# Shaping a minibinder against a secreted bacterial protein

The target is a secreted bacterial protein, or possibly one domain of it: MESLTTRLVVGSKSNMKAGPLLHERHQLSAEAFVELRIWRVPRRVPGSNHDLKYALAYVVGGICVLRYDNEAGKGDHRHVGKSETPYAFTTPAALLADFWKDVDQWKPE

The starting design is a 68-residue minibinder: MTIYEITERRLRRQGRISARFLTTLMARMGASPAATRAALEENERYAAGVIREVRRAHRRWKRRRGLQ

The predicted pose of the binder on its target:
């Protein structure tokens, strides 16, 4: 039986390779690491105007203190501690640069 | 080692990691060599700017403590 999902993806977007683009976890210090997941999906992500799904996290002392994601269906968001704001996504390069800038600037409260 | 020195080492490592990630990501997205170079240049400019700020803060800290 052919998948109906395969049939629906057959449009112009099936010409692009769907799948993982970045799946990395990197220890930055004894207490801190980042986890970066970016992948292409066959359709526009709900709430976003692009086809990249992502979850970038900075974890310090077992607590996720910084996150960029669009997995929740609410569009592109940036989380700093308990604060959540819309994120103006443009390119994956800008996304990574913005994330690393936040990681560098993060200070314990 | 001071927190400033630790921070600078971390930033340089992050920059190398980010450059590898950008190169891989841009290739998997089918980006042109020009677009990839532009992304890497942006990454480098950001990293250099942040390192300059850390070095400035380190110099201020040394002055307050009488270190040179």

The site spans target strands carrying L21, L22, E24, H26, L36 and I38, and a target helix carrying P92, A93, L96, W100 and D104. The binder's first helix lies across this largely hydrophobic surface.

All structures and outcomes here are computed predictions, judged at the interface, rather than measurements. Each variant makes one swap in the binder and is compared with the parent, the best design so far.

## Where the first helix meets the strands

Q: Binder R28 rests against target L21 and hydrogen-bonds to its backbone. What is the net effect of R28W on binding?

A: A predicted net loss, so R28 stays. The variant cannot be placed reliably on the target. A plausible cause is that rigid tryptophan cannot reproduce the flexible arginine's backbone hydrogen bond.

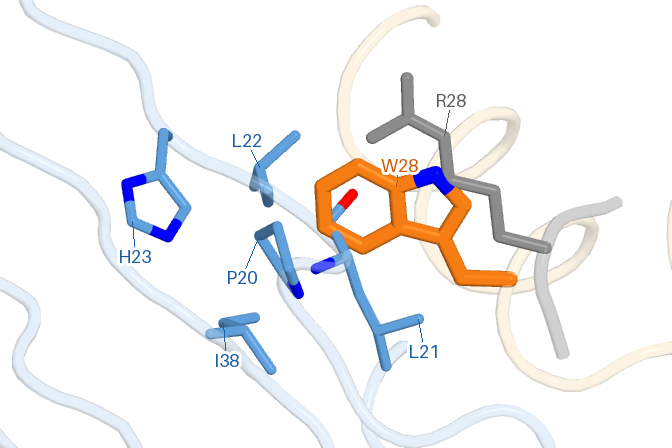
R28W overlaid on the parent's pose, with the old side chain gray, the new one orange, and target residues including L21 and I38 blue. In every panel, a dashed line is a polar contact in that particular model; a bond that most other predictions lack is treated as absent in the text.

Q: Binder L25 sits among target L21, I38 and P92. Where does L25K stand relative to the parent?

A: Behind it in predicted binding, and the swap is dropped. No dependable structure emerges, but lysine's charge probably suits these nonpolar neighbours poorly.

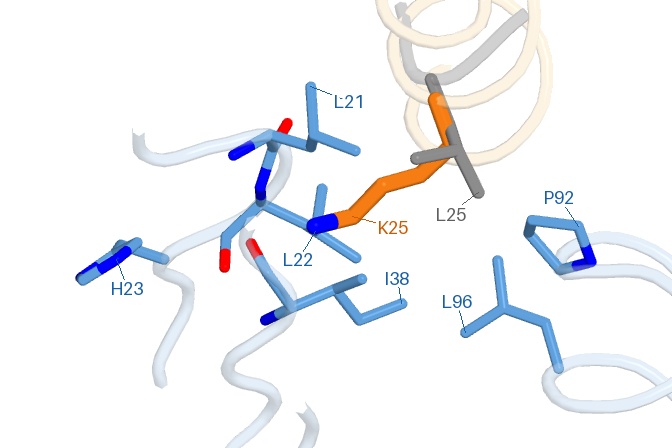
L25K overlaid on the parent's pose, near target L21, I38 and P92.

Q: Binder F21 touches target L22, E24, H26, L36 and W100. Does F21Q improve binding?

A: No, predicted binding declines, and the parent stands. The new contacts are uncertain, though polar glutamine is likely a poor partner for the target's leucines.

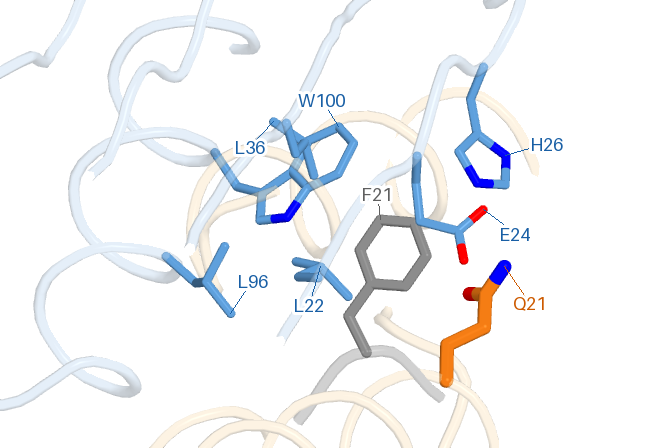
F21Q overlaid on the parent's pose, near target L22, H26, L36 and W100.

Q: Binder I17 lies against target H26 and W100. Does I17R do anything to binding at all?

A: Yes, it is predicted to strengthen it, and this variant becomes the parent. R17 keeps only the H26 contact, while binder M29 picks up target L52. These changes do not clearly explain the gain, though the position may be exposed enough to favor a long polar side chain.

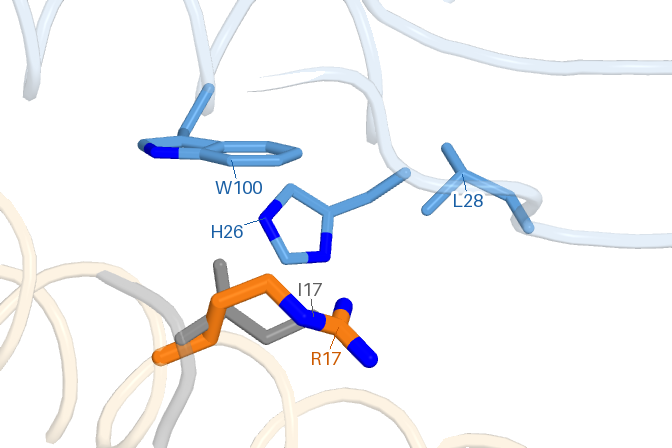
I17R beside target H26, L28 and W100.

## Along the target helix and its neighbours

Q: Binder E42, on the second helix, only grazes target T91, A93 and A94. Verdict on E42V?

A: Strongly detrimental in the prediction, so E42 stays. The variant has no trustworthy pose, and such light contacts hardly explain the size of the loss. Valine may destabilize the binder's helix or remove a useful polar group near the start of the target's.

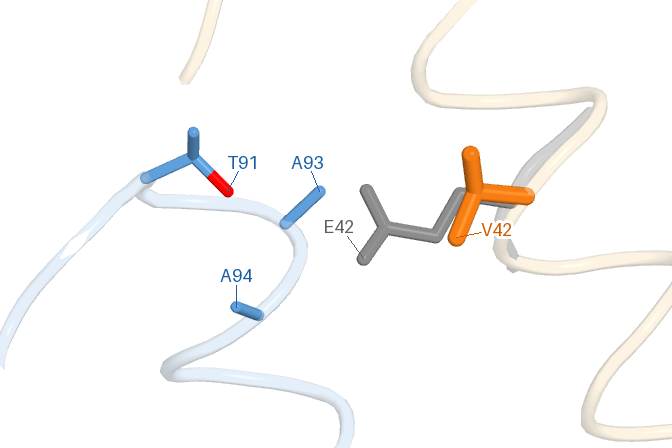
E42V overlaid on the parent's pose, near target T91, A93 and A94.

Q: Binder L11, on the first helix, leans on target D104. Where does L11I land relative to the parent?

A: On par in predicted binding, and L11 is kept. Isoleucine just brushes D104, and binder F21 loses touch with target W100, which suggests that neither contact needs to be tight.

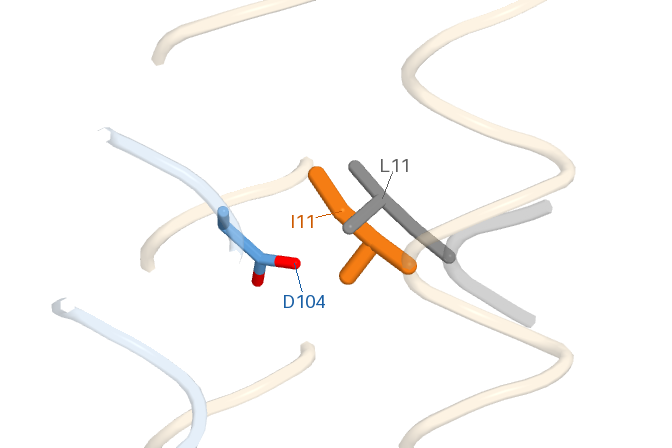
L11I beside target D104.

Q: In the parent, binder Q14 lies against target W100 and hydrogen-bonds to D104. What is the net effect of Q14L?

A: A net loss in modelled binding, so the swap is set aside. Its placement is unresolved. Leucine gives up the hydrogen bond, presumably without adding enough packing to compensate.

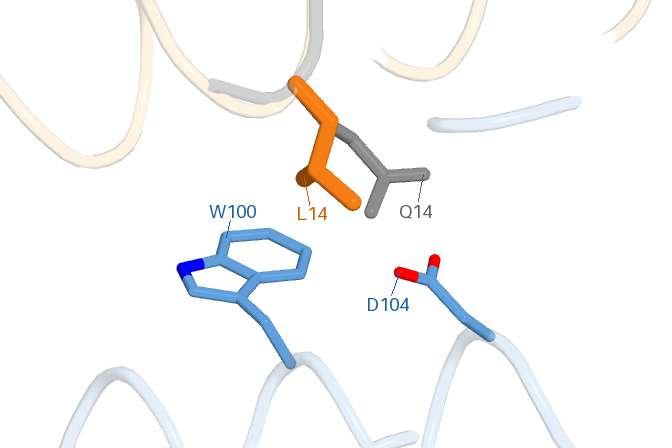
Q14L overlaid on the parent's pose, near target W100 and D104.

Q: Binder L22 nestles against target A93 and L96. Where does L22I stand against the parent?

A: Far behind in predicted binding, so leucine remains. The model settles on no reliable arrangement. Both residues are hydrophobic and equal in size, so isoleucine's branching next to the backbone is the likely problem.

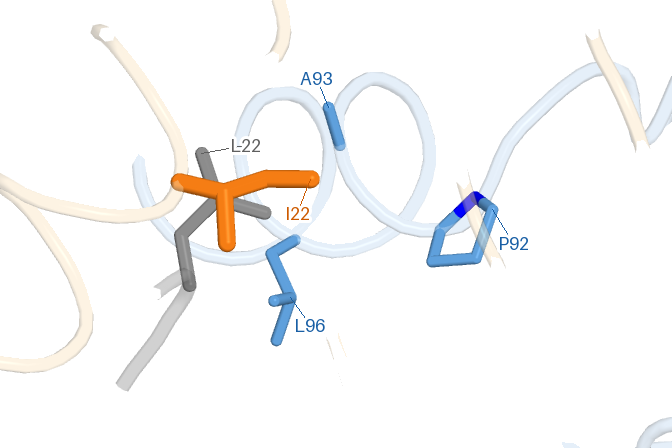
Binder L22I beside target P92, A93 and L96.

Q: Binder F21 now contacts target E24, H26, L36 and W100. Compared with the parent, does F21R bind better?

A: No, computed binding declines, and the parent is unchanged. Arginine could in principle pair with E24, but no credible pose supports that. As with glutamine, a polar group seems ill suited to this partly hydrophobic spot.

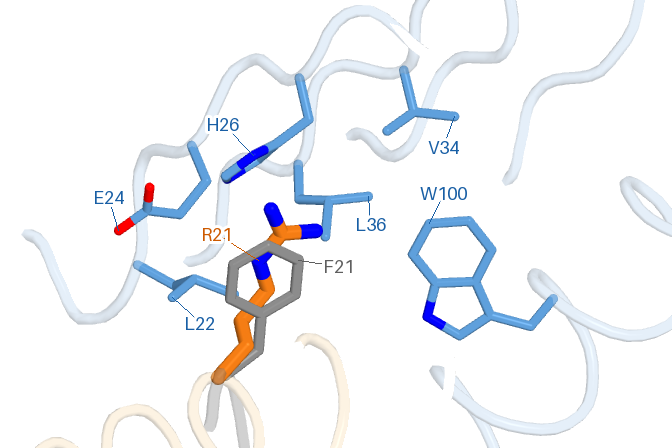
F21R overlaid on the parent's pose, near target E24, H26, L36 and W100.

Q: Binder L11 has target D104 as its partner. Does L11K affect binding?

A: Yes, it is predicted to weaken it greatly, and L11 stays. The complex becomes uncertain, even though a salt bridge to D104 looks plausible. Since isoleucine is tolerated, hydrophobic character may matter here, perhaps for the binder's own fold.

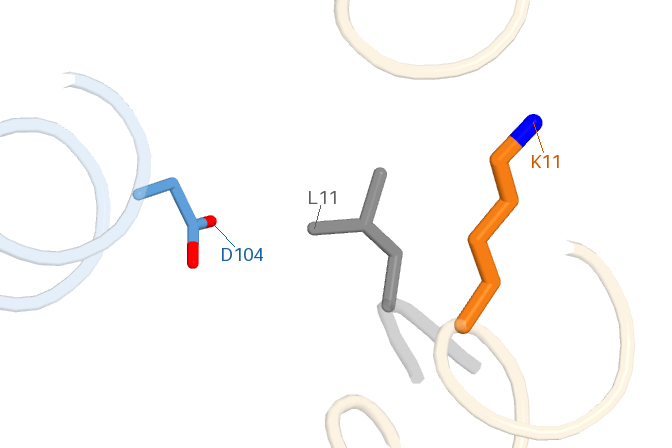
L11K overlaid on the parent's pose, near target D104.

Q: Binder A39, on the second helix, makes glancing contact with target A93. Verdict on A39K?

A: Detrimental to predicted binding, so alanine is retained. With no reliable structure the cause is unclear, but there may be too little room for lysine.

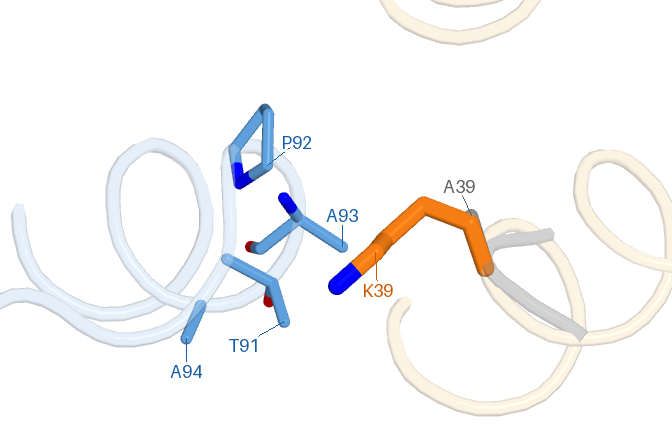
A39K overlaid on the parent's pose, near target T91, P92, A93 and A94.

Q: Binder L22 meets the target helix at A93 and L96. Where does L22F land relative to the parent?

A: Far below it in modelled binding, and the swap is discarded. The ring's contacts cannot be assigned with confidence. Together with L22I, this suggests a snug space that fits leucine but resists extra bulk or different branching.

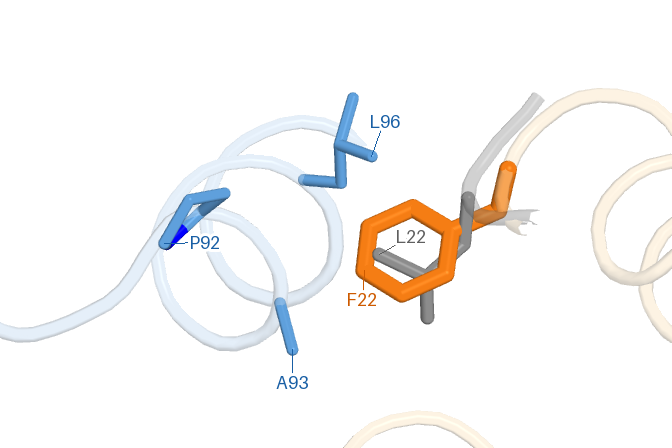
Binder L22F overlaid on the parent's pose, near target P92, A93 and L96.

## The binder's N-terminus

Q: Binder M1 sits in a loop with no lasting target contact. What is the net effect of M1Q?

A: Essentially none is predicted, and M1 is kept. Glutamine also makes no steady contact, which probably explains the indifference.

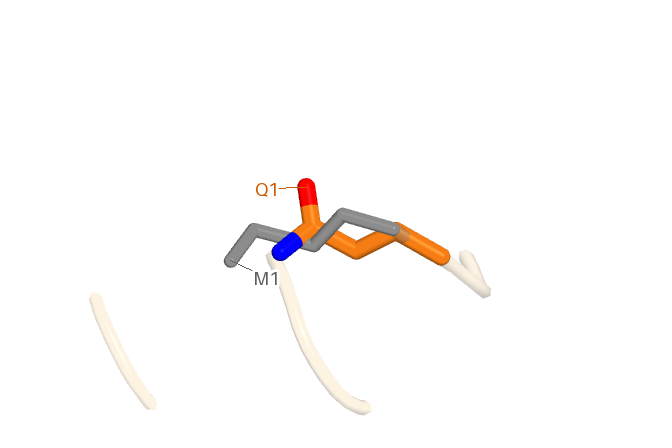
M1Q, with no target residue close enough to draw.

## Between the strands and W100

Q: Binder F21 lies among target E24, H26, L36 and W100. Where does F21I stand relative to the parent?

A: Far ahead in predicted binding, and it becomes the new parent. I21 touches target L22, H26 and L36. Binder S18 now meets target W100, and binder Y46 hydrogen-bonds to target D104. Meanwhile, binder L22 loses target L96, and binder M29 loses target L21 and L52. A smaller side chain that is still hydrophobic may let the whole binder settle into a better position.

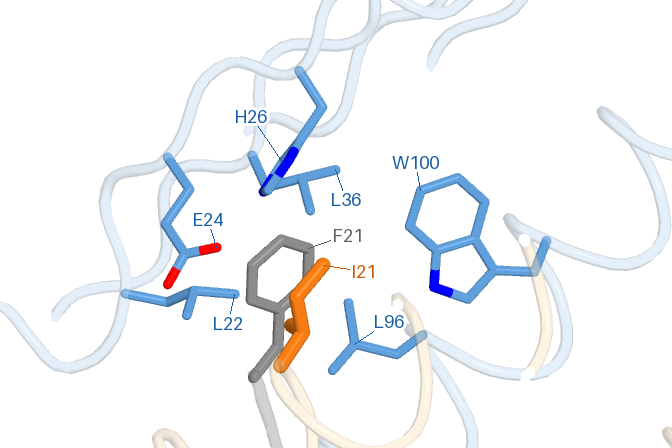
F21I among target L22, H26, L36 and W100.

Q: Binder L25 now rests on target I38, P92 and L96. Does L25P improve binding?

A: No, predicted binding declines sharply, so L25 stays. No convincing complex results. Proline lacks the backbone NH that a helix uses for hydrogen bonding, so it probably distorts the first helix as well as removing leucine's packing.

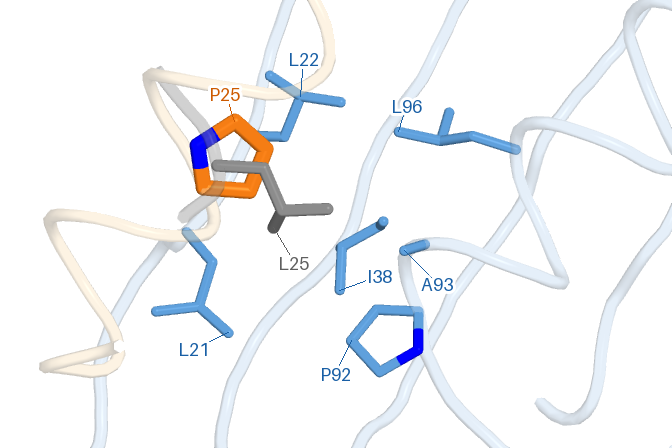
L25P overlaid on the parent's pose, near target I38, P92 and L96.

Q: Binder I21 fits against target L22, H26 and L36. Does I21Y change binding at all?

A: Yes, it greatly weakens predicted binding, and I21 is kept. Tyrosine touches target L22, E24, L36 and W100. Binder R17 gains a hydrogen bond to target H26, but binder Y46 loses its bond to target D104. Restoring a large ring probably undoes the fit that isoleucine allows.

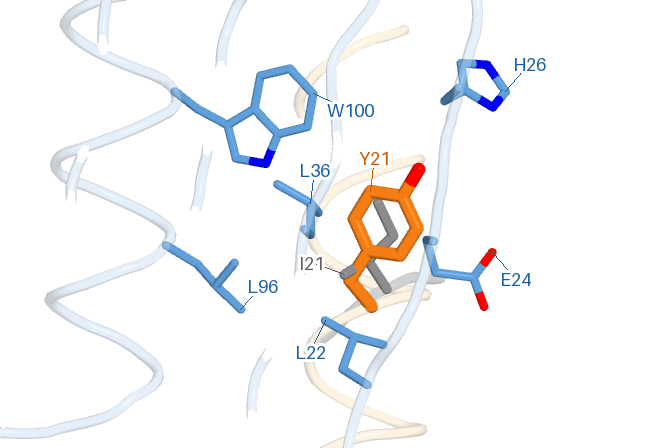
I21Y among target L22, E24, L36 and W100.

Q: Binder Q14 lies against target W100 in this parent. Verdict on Q14Y?

A: Beneficial in the prediction, and the swap is carried forward. Y14 spreads across target W100, V103 and D104. Binder R17 hydrogen-bonds to target H26, and binder S18 trades packing against target W100 for a hydrogen bond to it while also reaching L96. Binder I21 loses target H26 and L36. The broad ring likely covers the target helix in a way that leucine cannot, although Q14L has a different parent.

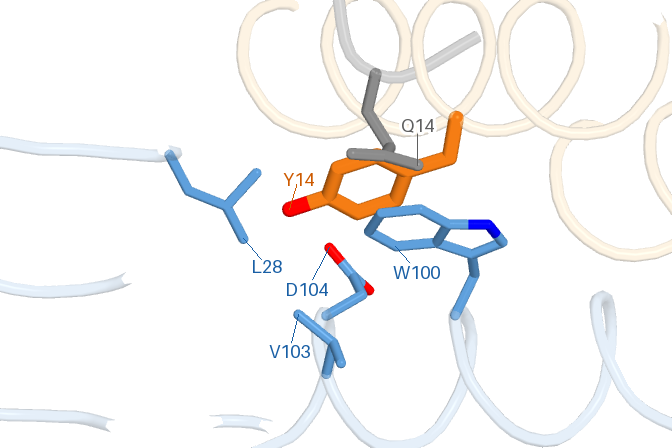
Q14Y beside target L28, W100, V103 and D104.

## The whole interface

The best design combines Q14Y/I17R/F21I, has a confidently modelled interface, and ranks far above the start in predicted binding: MTIYEITERRLRRYGRRSARILTTLMARMGASPAATRAALEENERYAAGVIREVRRAHRRWKRRRGLQ

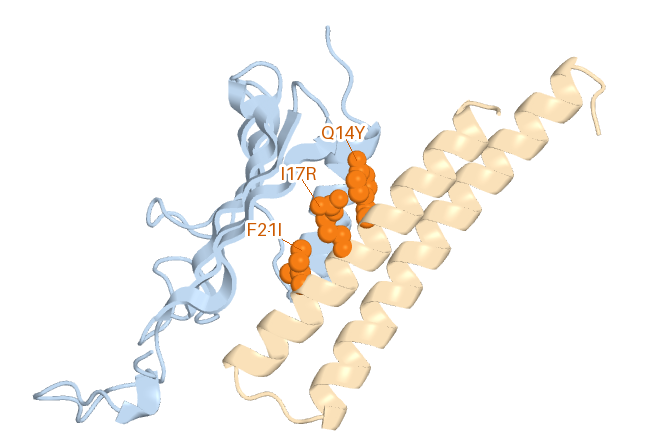
The final complex, with the target pale blue, the binder pale orange, and the Q14Y/I17R/F21I side chains as orange spheres.

The predictions favor an unbroken first helix with closely fitted aliphatic side chains at its centre. In the final model, binder I21 meets target L22 and L96, binder L22 meets target P92, A93 and L96, and binder L25 meets target L21, I38 and P92. Shape matters along with hydrophobicity: isoleucine is the best residue tried at binder position 21, yet is very costly at 22.

Around target W100, the predictions favor tyrosine at binder position 14 and arginine at 17, with a hydrophobic residue nearby at 11. Polar links border the core: binder R28 bonds to the backbone of target L21, and binder E42 to target T91. Binder R10 also forms a salt bridge with target D104, though no variant tests it.

On the binder, the predictions argue against aromatic rings at 21 or 22, polar or charged residues at 21, lysine at 11, 25 or 39, and proline at 25. They also disfavor leucine at 14, tryptophan at 28 and valine at 42, so simply making the border more hydrophobic is not expected to improve binding.